Mutations in a nanobody designed against a Costars domain-containing protein

The target was a Costars domain-containing protein from Agaricomycetidae, or possibly one domain of it: MMISLEEQIQNLVDIIKEHGSPSDDGKLSITFGNLLSKTHSDALNMTLRKAKKKGNISFDGEILMQGRKVSGRNPEADDDVQIVLLNEEVK

The starting nanobody, numbered sequentially along its chain, was: EVQLVESGGGLVQAGGSLRLFCAASGFTLSTYDVAWLRQAPGKRREWVAMIYINGGPDYADSVKDRFTISRDNAKNTVSLQMNSLKPEDTAIYFCAAVERGPGGSGTYETHWGQGTQVTVSS

A model of the two together, with the target as the first chain:
């Protein structure tokens, strides 16, 4: 059963609040790699993109990809990209 | 062996069109979110388009209204129709198939293709 977009964004915000680290400006952040280790969502990329568009989070790029071994290719990993919580209020 | 192969790249004049294909062997694309990305010389790889399993297509702002991503489950392919091409679209284009996690592990598998060159001359 699919939960709502708002509920998915709230879960994302909750993970950042629980597992994130303060940056120099006091805002909580989590790396993409650490977020992956804390989430069970099968819609994470969609959730991240929608949350960024709504102003809840920020990160460099638009879609983040975990690098894994791939036949014949050496993919780039986004595991170290910082995801910063901007507004924990999900509307 | 699991493999993704891009094809359809080439040289085209500005304003022209190309259609890229991403074909999978050894696994079924219909159960993956599929992305197109591109990398121009000396630049970081950037996301272009995504087609989700249970959602519609999504596009980077720079290609919105010019590119169309489509899925063909019968052929086990995803395609990218690129219209109104500009010199700044010149890049190696990659497809990537992103496996959704098994519902608990947080582990995602991503399959990447080798890339296909698109060159748009002015």
């Amino acid at each position: 059963m699919m939960i709502s977009l708002e509920e998915q964004i709230q879960n994302l915000v909750d993970i950042i609040k629980e597992h994130g680290s303060p940056s120099d400006d006091g805002k909580l952040s989590i790396t993409f790699g650490n977020l992956l280790s804390k989430t069970h969502s099968d819609a994470l990329n969609m959730t991240l993109r929608k949350a960024k568009k709504k102003g809840n989070i920020s990160f460099d790029g638009e879609i983040l990809m975990q690098g894994r071994k791939v036949s014949g290719r050496n993919p780039e990993a986004d595991d170290d990209v910082q995801i910063v919580l901007l507004n924990e209020e999900v509307k | 062996e699991v493999q993704l192969v891009e094809s359809g790249g080439g040289l085209v004049q500005a304003g022209g069109s190309l259609r890229l294909f991403c074909a999978a062997s050894g696994f079924t694309l219909s159960t993956y979110d599929v992305a197109w990305l591109r990398q121009a010389p000396g630049k970081r790889r950037e996301w272009v388009a995504m087609i989700y399993i249970n959602g519609g297509p999504d596009y980077a702002d720079s290609v919105k209204d010019r590119f169309t991503i489509s899925r063909d489950n019968a052929k086990n392919t995803v395609s990218l129709q690129m219209n109104s091409l500009k010199p700044e679209d010149t890049a190696i284009y990659f497809c990537a198939a992103v496996e959704r996690g098994p519902g608990g592990s947080g582990t995602y598998e991503t399959h990447w293709g080798q890339g296909t060159q698109v060159t748009v001359s002015s």

All the structures and binding outcomes described here were predicted by computer, and none was measured.

The first design changed the binder's R to K at position 100 and Y to N at position 108, both in CDR3. R100 had hydrogen-bonded to the backbone of target D42, while Y108 had rested on target L36 and bonded to S41 and Q66. With these mutations, the binder was predicted to bind about equally well. Both new residues only grazed the target, suggesting that the old contacts contributed little at this stage. The starting sequence remained the baseline, the best design so far and the one on which further mutations were made.

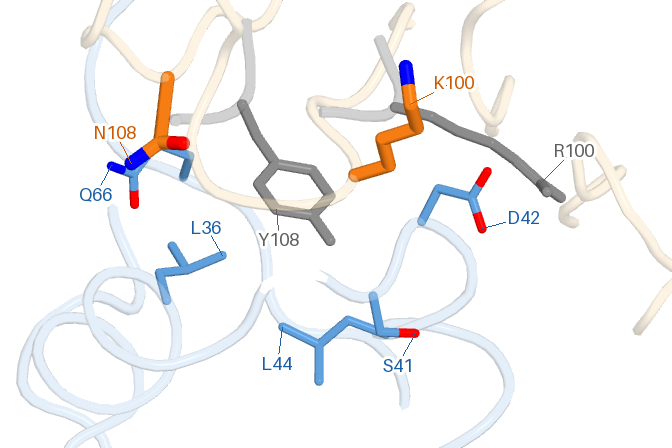
Y to N at position 108 and R to K at position 100, with old side chains gray, new ones orange, and target residues including L36, D42 and Q66 blue. The close-ups each come from a single predicted structure, whose polar contacts are dashed; some don't hold up in repeat predictions, and the text doesn't count them.

The next design combined R to T at position 100, G to Y at 104, G to D at 106 and Y to V at 108. Alongside the R100 and Y108 contacts, the G104 backbone had bonded to target H40, and G106 had brushed target L36. Taken as a whole, the variant was expected to bind about as tightly as the baseline, which stayed. The binder shifted, setting T100 against target L44 and Y104 against target L36 and S37, perhaps offsetting the lost bonds.

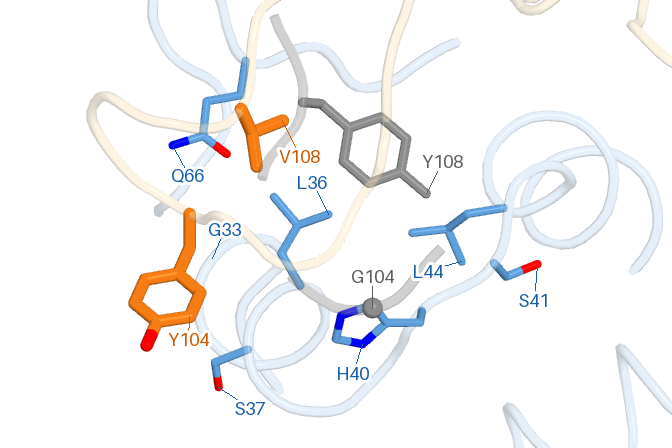
Y to V at position 108 and G to Y at position 104, near target L36, S37, H40 and Q66.

The third design made N to F at position 54, in CDR2, and V to M at position 98, in CDR3. N54 had grazed target M2 and M46, and V98 had lain against target M65. This variant was predicted to bind more avidly and became the baseline. F54 met target M1 and D42, M98 stayed on target M65, and binder D33 gained a hydrogen bond to target N45. Larger nonpolar side chains may have filled the interface better, though neither was tested alone.

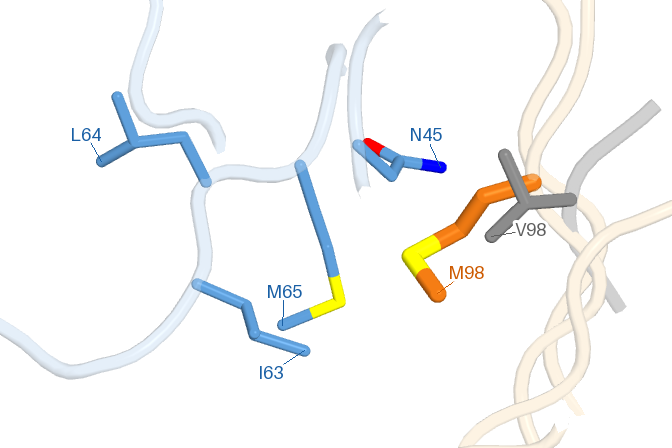
V to M at position 98, near target N45, I63 and M65.

Then came Y to L at position 52, Y to F at 59, G to K at 106 and Y to D at 108. Y52 had covered target N45 and M46, and Y108 had engaged target L36, L44, N45 and Q66; the other two had made little or no contact. With these changes, the binder was predicted to bind far worse. It could not be placed reliably on the target, so the removal of aromatic packing is only a possible explanation.

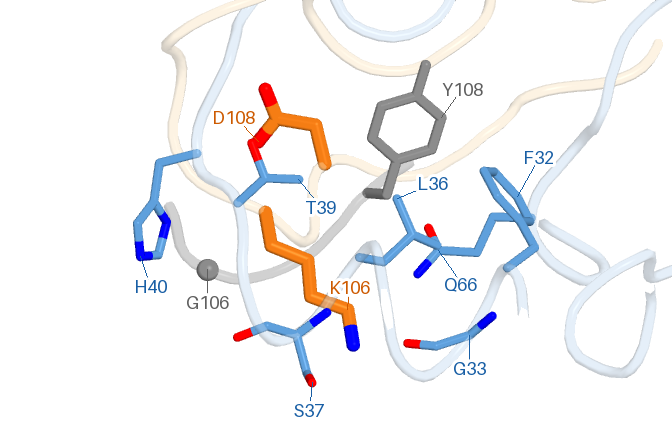
Y to D at position 108 and G to K at position 106, overlaid on the baseline pose near target F32, L36 and Q66.

Another design joined Y to L at position 52 with R to A at 100, S to L at 105 and T to M at 107. Y52 had lain on target N45 and M46, R100 had bonded to the backbone of target T39, S105 had been free, and T107 had skimmed target Q66. In the prediction, this variant bound less tightly than the baseline. Its placement was also uncertain, leaving no contacts to interpret, although the shared loss of Y52 made that position a suspect.

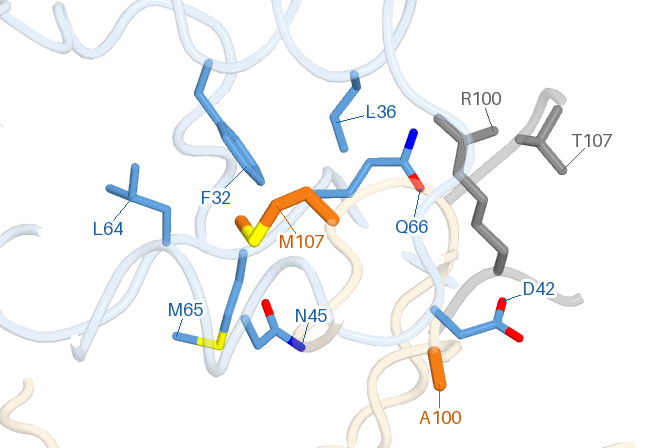
T to M at position 107 and R to A at position 100, overlaid on the baseline pose near target L36, D42 and Q66.

The sixth design introduced I to K at position 53 and T to E at position 110. I53 had lacked a stable partner, and T110 had only brushed target M65, Q66, R68 and K69. The variant was expected to bind more avidly and became the baseline. K53 formed a salt bridge with target D42, while E110 settled against target M65 and Q66 and hydrogen-bonded to the backbone of Q66 and G67. A carboxylate readily accepts bonds from backbone amides, so either this pairing or the salt bridge could explain the gain.

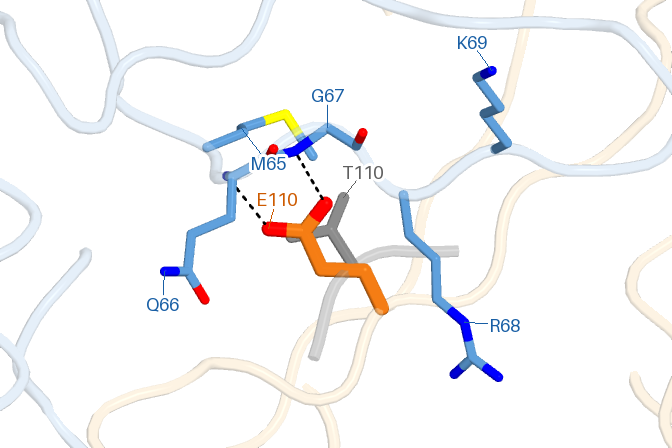
T to E at position 110, beside target M65, Q66, G67, R68 and K69.

Next were A to Y at position 35 and R to M at position 100. A35 had just reached target I63, and R100 had bonded to the backbone of target L36 and T39. With both mutations made, predicted binding was worse. Y35 contacted target N45, I63 and M65, but binder D33, M50 and Y52 all lost their hold on N45, as though the ring had crowded them out. M100 touched target L36 and S41 without replacing arginine's hydrogen bonds.

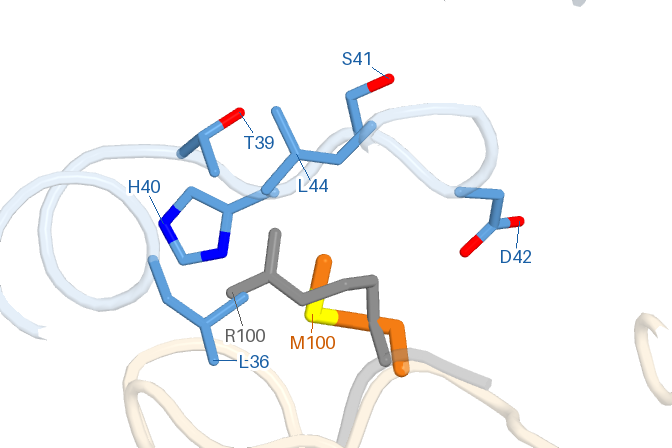
R to M at position 100, near target L36, T39 and S41.

The eighth design carried K to S at position 53, G to N at 55, R to L at 100 and E to T at 110. K53 had paired with target D42, G55 had grazed target M46, and R100 and E110 had bonded to the target backbone. Taken together, these mutations were expected to loosen binding. S53 lost contact, T110 only skimmed target Q66, and L100 leaned on target H40 and S41. Nonpolar contact apparently could not make up for the missing polar interactions.

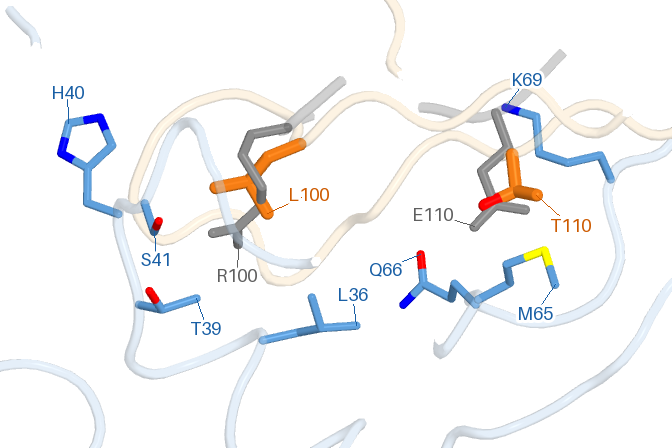
R to L at position 100 and E to T at position 110, with target T39, H40, S41 and Q66.

The following design made Y to T at position 52 and E to Y at position 110. Y52 had sat on target N45 and M46, and E110 had held the backbone of target Q66 and G67. The variant was predicted to bind less avidly than the baseline. Y110 made broad contact, extending to target V70 and S71, but T52 kept only target M46, and binder D33 and Y108 also let go of target N45. The losses there may have outweighed the added surface.

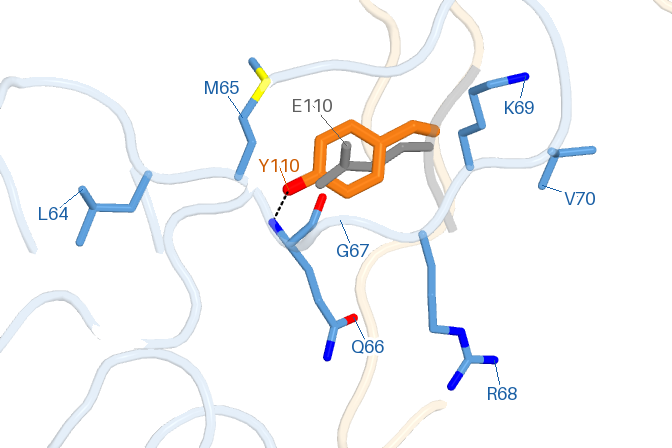
E to Y at position 110, along target M65, Q66, R68, K69 and V70.

The tenth design combined F to N at position 54, M to E at 98, T to V at 107 and E to T at 110. F54 had touched target M2 and D42, while the others had lain along target M65 to G67. With these mutations, the binder was expected to bind far worse. E98 found hydrogen bonds to target N45 and Q66 but put a charge against the nonpolar M65, which binder L37 no longer contacted. Burying that charge was plausibly costly, as was losing the E110 bonds.

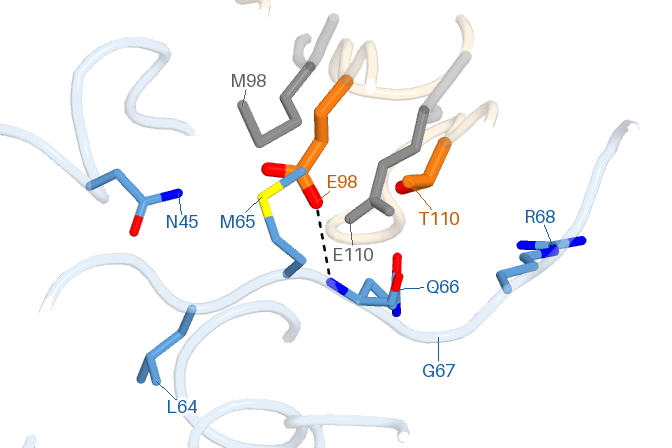
E to T at position 110 and M to E at position 98, with target N45, M65, Q66 and G67.

Then F to H at position 54 was paired with A to D at position 96. F54 had rested on target M2 and D42, and A96 had brushed target M65. This variant was modelled as binding less tightly than the baseline. H54 kept the old contacts and added a hydrogen bond to target D42, so the likelier culprit was D96, another acid placed near target M65.

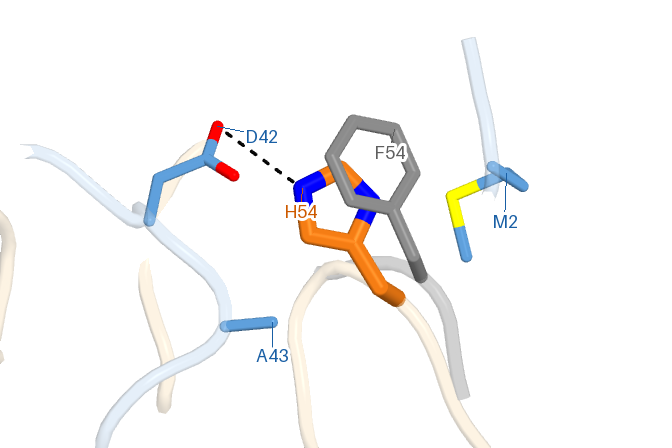
F to H at position 54, beside target M2, D42 and A43.

The twelfth design made F to R at position 54, Y to L at 59, E to G at 99 and G to N at 103. F54 had contacted target M2 and D42, the Y59 backbone had bonded to target R49, E99 had been free, and G103 had grazed target H40. The variant was predicted to bind more avidly and became the baseline. None of the new residues made firm contact, although binder Q39 gained a hydrogen bond to target E76. The contacts did not really explain this result.

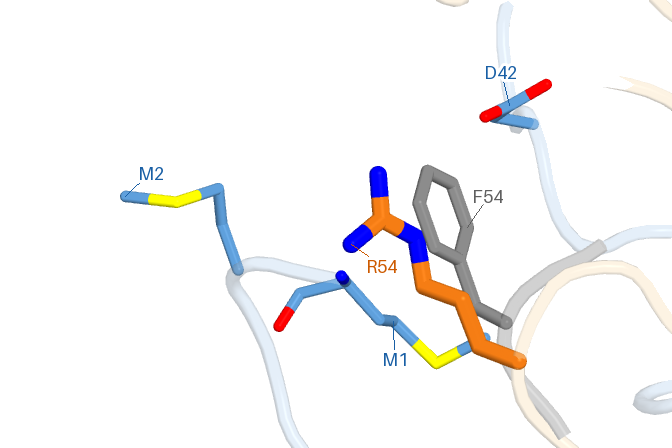
F to R at position 54, with target M1, M2 and D42.

Next came M to Y at position 50 and R to M at position 54. M50 had fitted against target N45 and I63, whereas R54 had no lasting partner. With this pair, the binder was predicted to bind worse. M54 reached target M2, and Y50 hydrogen-bonded to target N45 while binder D33 lost its own bond there. As at position 35, an added tyrosine may have disturbed a better arrangement.

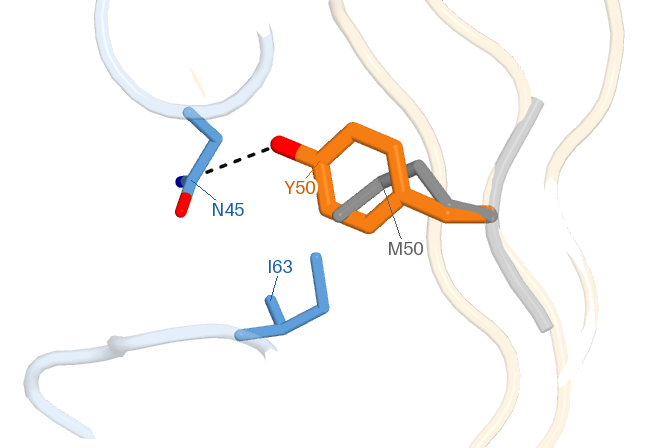
M to Y at position 50, beside target N45 and I63.

Another design changed G to I at position 56 and R to L at position 100. G56 had made no regular contact, while R100 by now touched target H40 and bonded to the backbone of L36, T39 and S41. Overall, the variant was expected to bind less tightly than the baseline. I56 reached target M46, and L100 lay against target H40 and D42. A leucine side chain cannot donate hydrogen bonds to backbone carbonyls, which probably mattered here.

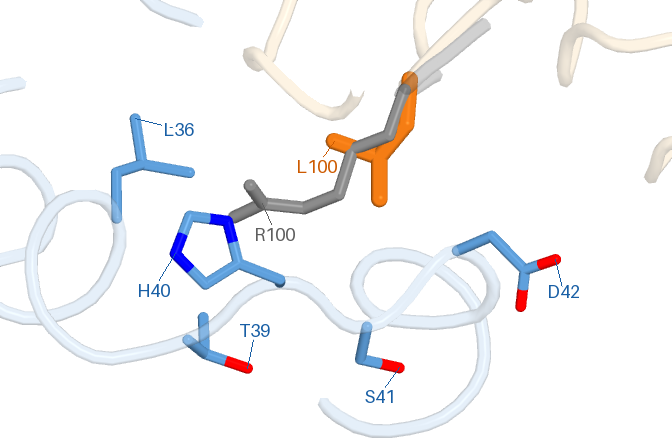
R to L at position 100, near target L36, T39, H40, S41 and D42.

The fifteenth design made G to A at position 55 and D to I at position 58. G55 had been clear of the target, and D58 had formed a salt bridge with target R49. The variant was predicted to bind less avidly than the baseline. I58 still touched R49 but could not complement its charge, a likely cause. A55 only grazed target M46, though losing glycine's flexibility could also have contributed.

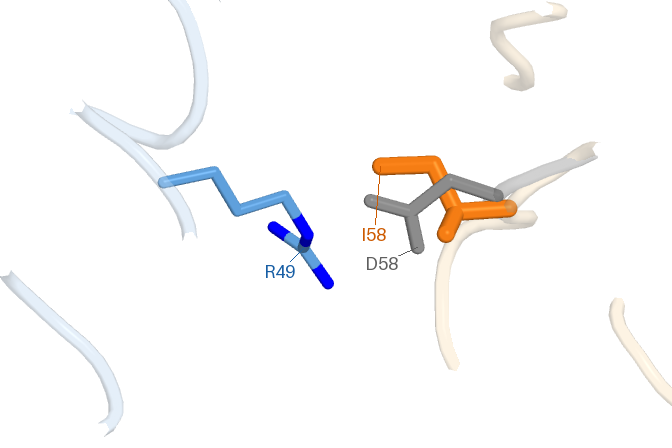
D to I at position 58, beside target R49.

Then came R to S at position 100 and E to H at position 110. The old residues had gripped the target backbone around T39 and Q66, respectively. With both replaced, the binder was expected to bind far worse. S100 lost contact, H110 kept the bond to target Q66 but not G67, and the binder moved on the target. Weakening both CDR3 anchors at once may explain the size of the drop.

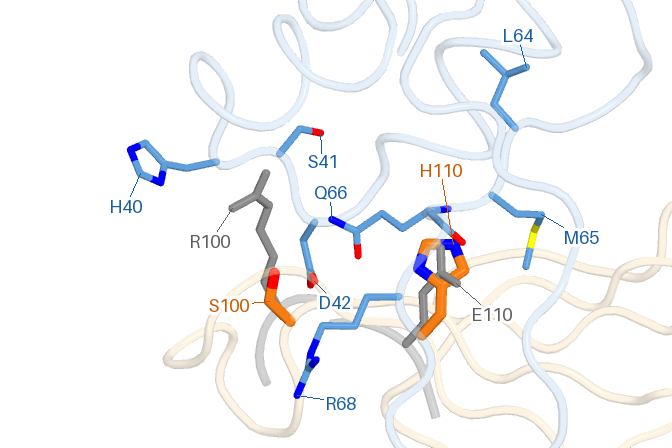
E to H at position 110 and R to S at position 100, with target H40, S41, M65 and Q66.

The next design paired G to A at position 55, previously out of contact, with R to N at position 100, where arginine had bonded to target L36, T39 and S41. In the prediction, this variant bound less tightly than the baseline. A55 again skimmed target M46, and N100 retained only the contact with target H40. Asparagine can donate hydrogen bonds but was probably too short to reach those carbonyls.

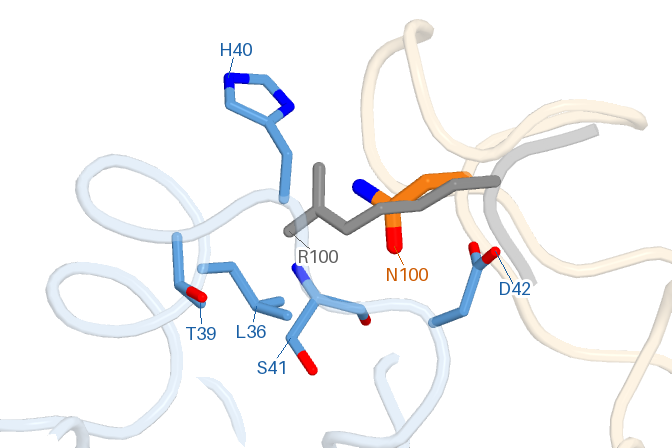
R to N at position 100, near target L36, T39, H40 and S41.

The eighteenth design made R to I at position 100 and E to T at position 110, whose side chains had bonded to the target backbone around T39 and Q66. The variant was expected to bind less avidly than the baseline. I100 touched target D42 and T110 bonded to target Q66, but the backbone bonds were gone, and binder Q39 and R45 lost target E76. These shorter, branched residues may have seated the whole binder less well.

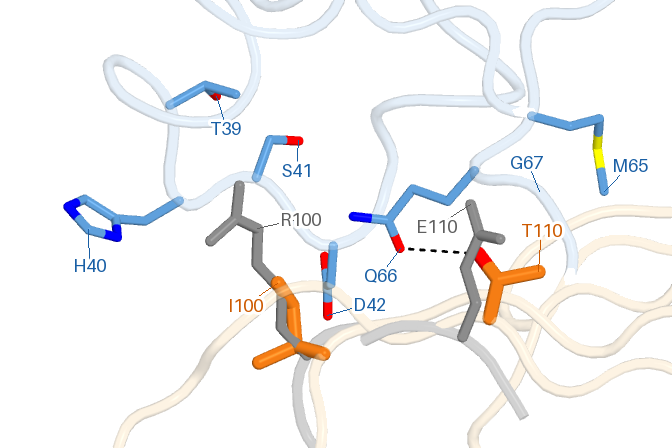
R to I at position 100 and E to T at position 110, with target T39, D42, Q66 and G67.

Another design combined Y to L at position 52 with G to A at position 104. Y52 had spanned target N45 and M46, and G104 had brushed target H40 and D42. With these mutations, predicted binding was worse. A104 met target D42, while L52 kept target M46 but not N45. Every design that replaced Y52 fared poorly, suggesting that its ring mattered, although it was never changed alone.

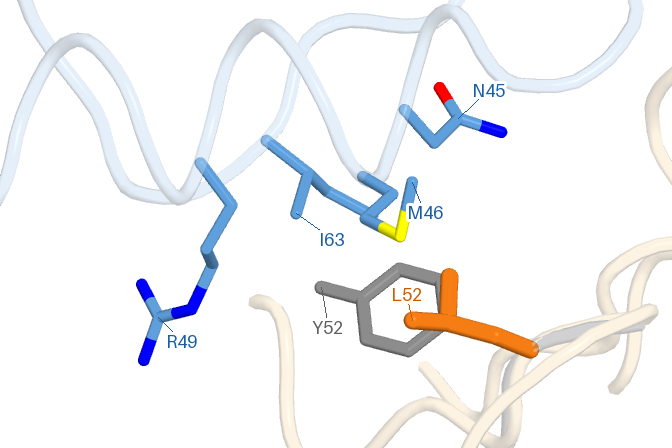
Y to L at position 52, near target N45, M46, R49 and I63.

The best design overall was the twelfth, predicted to bind far better than the start. It carried K53, R54, L59, M98, G99, N103 and E110: EVQLVESGGGLVQAGGSLRLFCAASGFTLSTYDVAWLRQAPGKRREWVAMIYKRGGPDLADSVKDRFTISRDNAKNTVSLQMNSLKPEDTAIYFCAAMGRGPNGSGTYEEHWGQGTQVTVSS

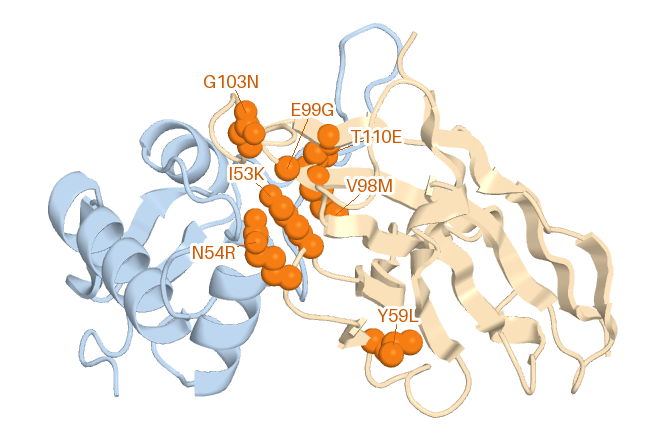
The final complex, with the target pale blue, the binder pale orange, and side chains that differ from the start shown as orange spheres.

For this target, the predictions favor a nonpolar core flanked by polar anchors. Binder L37, M98 and W112 covered target M65, and binder W47 and M50 covered target I63. Beside them, the preferred arrangement had the binder's aromatic Y52 on target N45 and M46, with binder D33 bonded to N45. The CDR3 anchors were a long hydrogen-bond donor, R100, for the backbone of target L36, T39 and S41, and an acceptor, E110, for that of target Q66 and G67. R100 seemed replaceable at the start, before it made those bonds. Complementary charges completed the interface: binder K53 with target D42, binder D58 with target R49, and binder R45 with target E76 and D78.

The predictions argue against acids at binder positions 96 and 98, tyrosines at 35 and 50, smaller residues at 52, and trading the charged anchors for uncharged side chains, even ones that add packing. Because every design combined mutations, these preferences are inferences, and they are firmest at positions 52, 100 and 110, where the pattern recurred most often.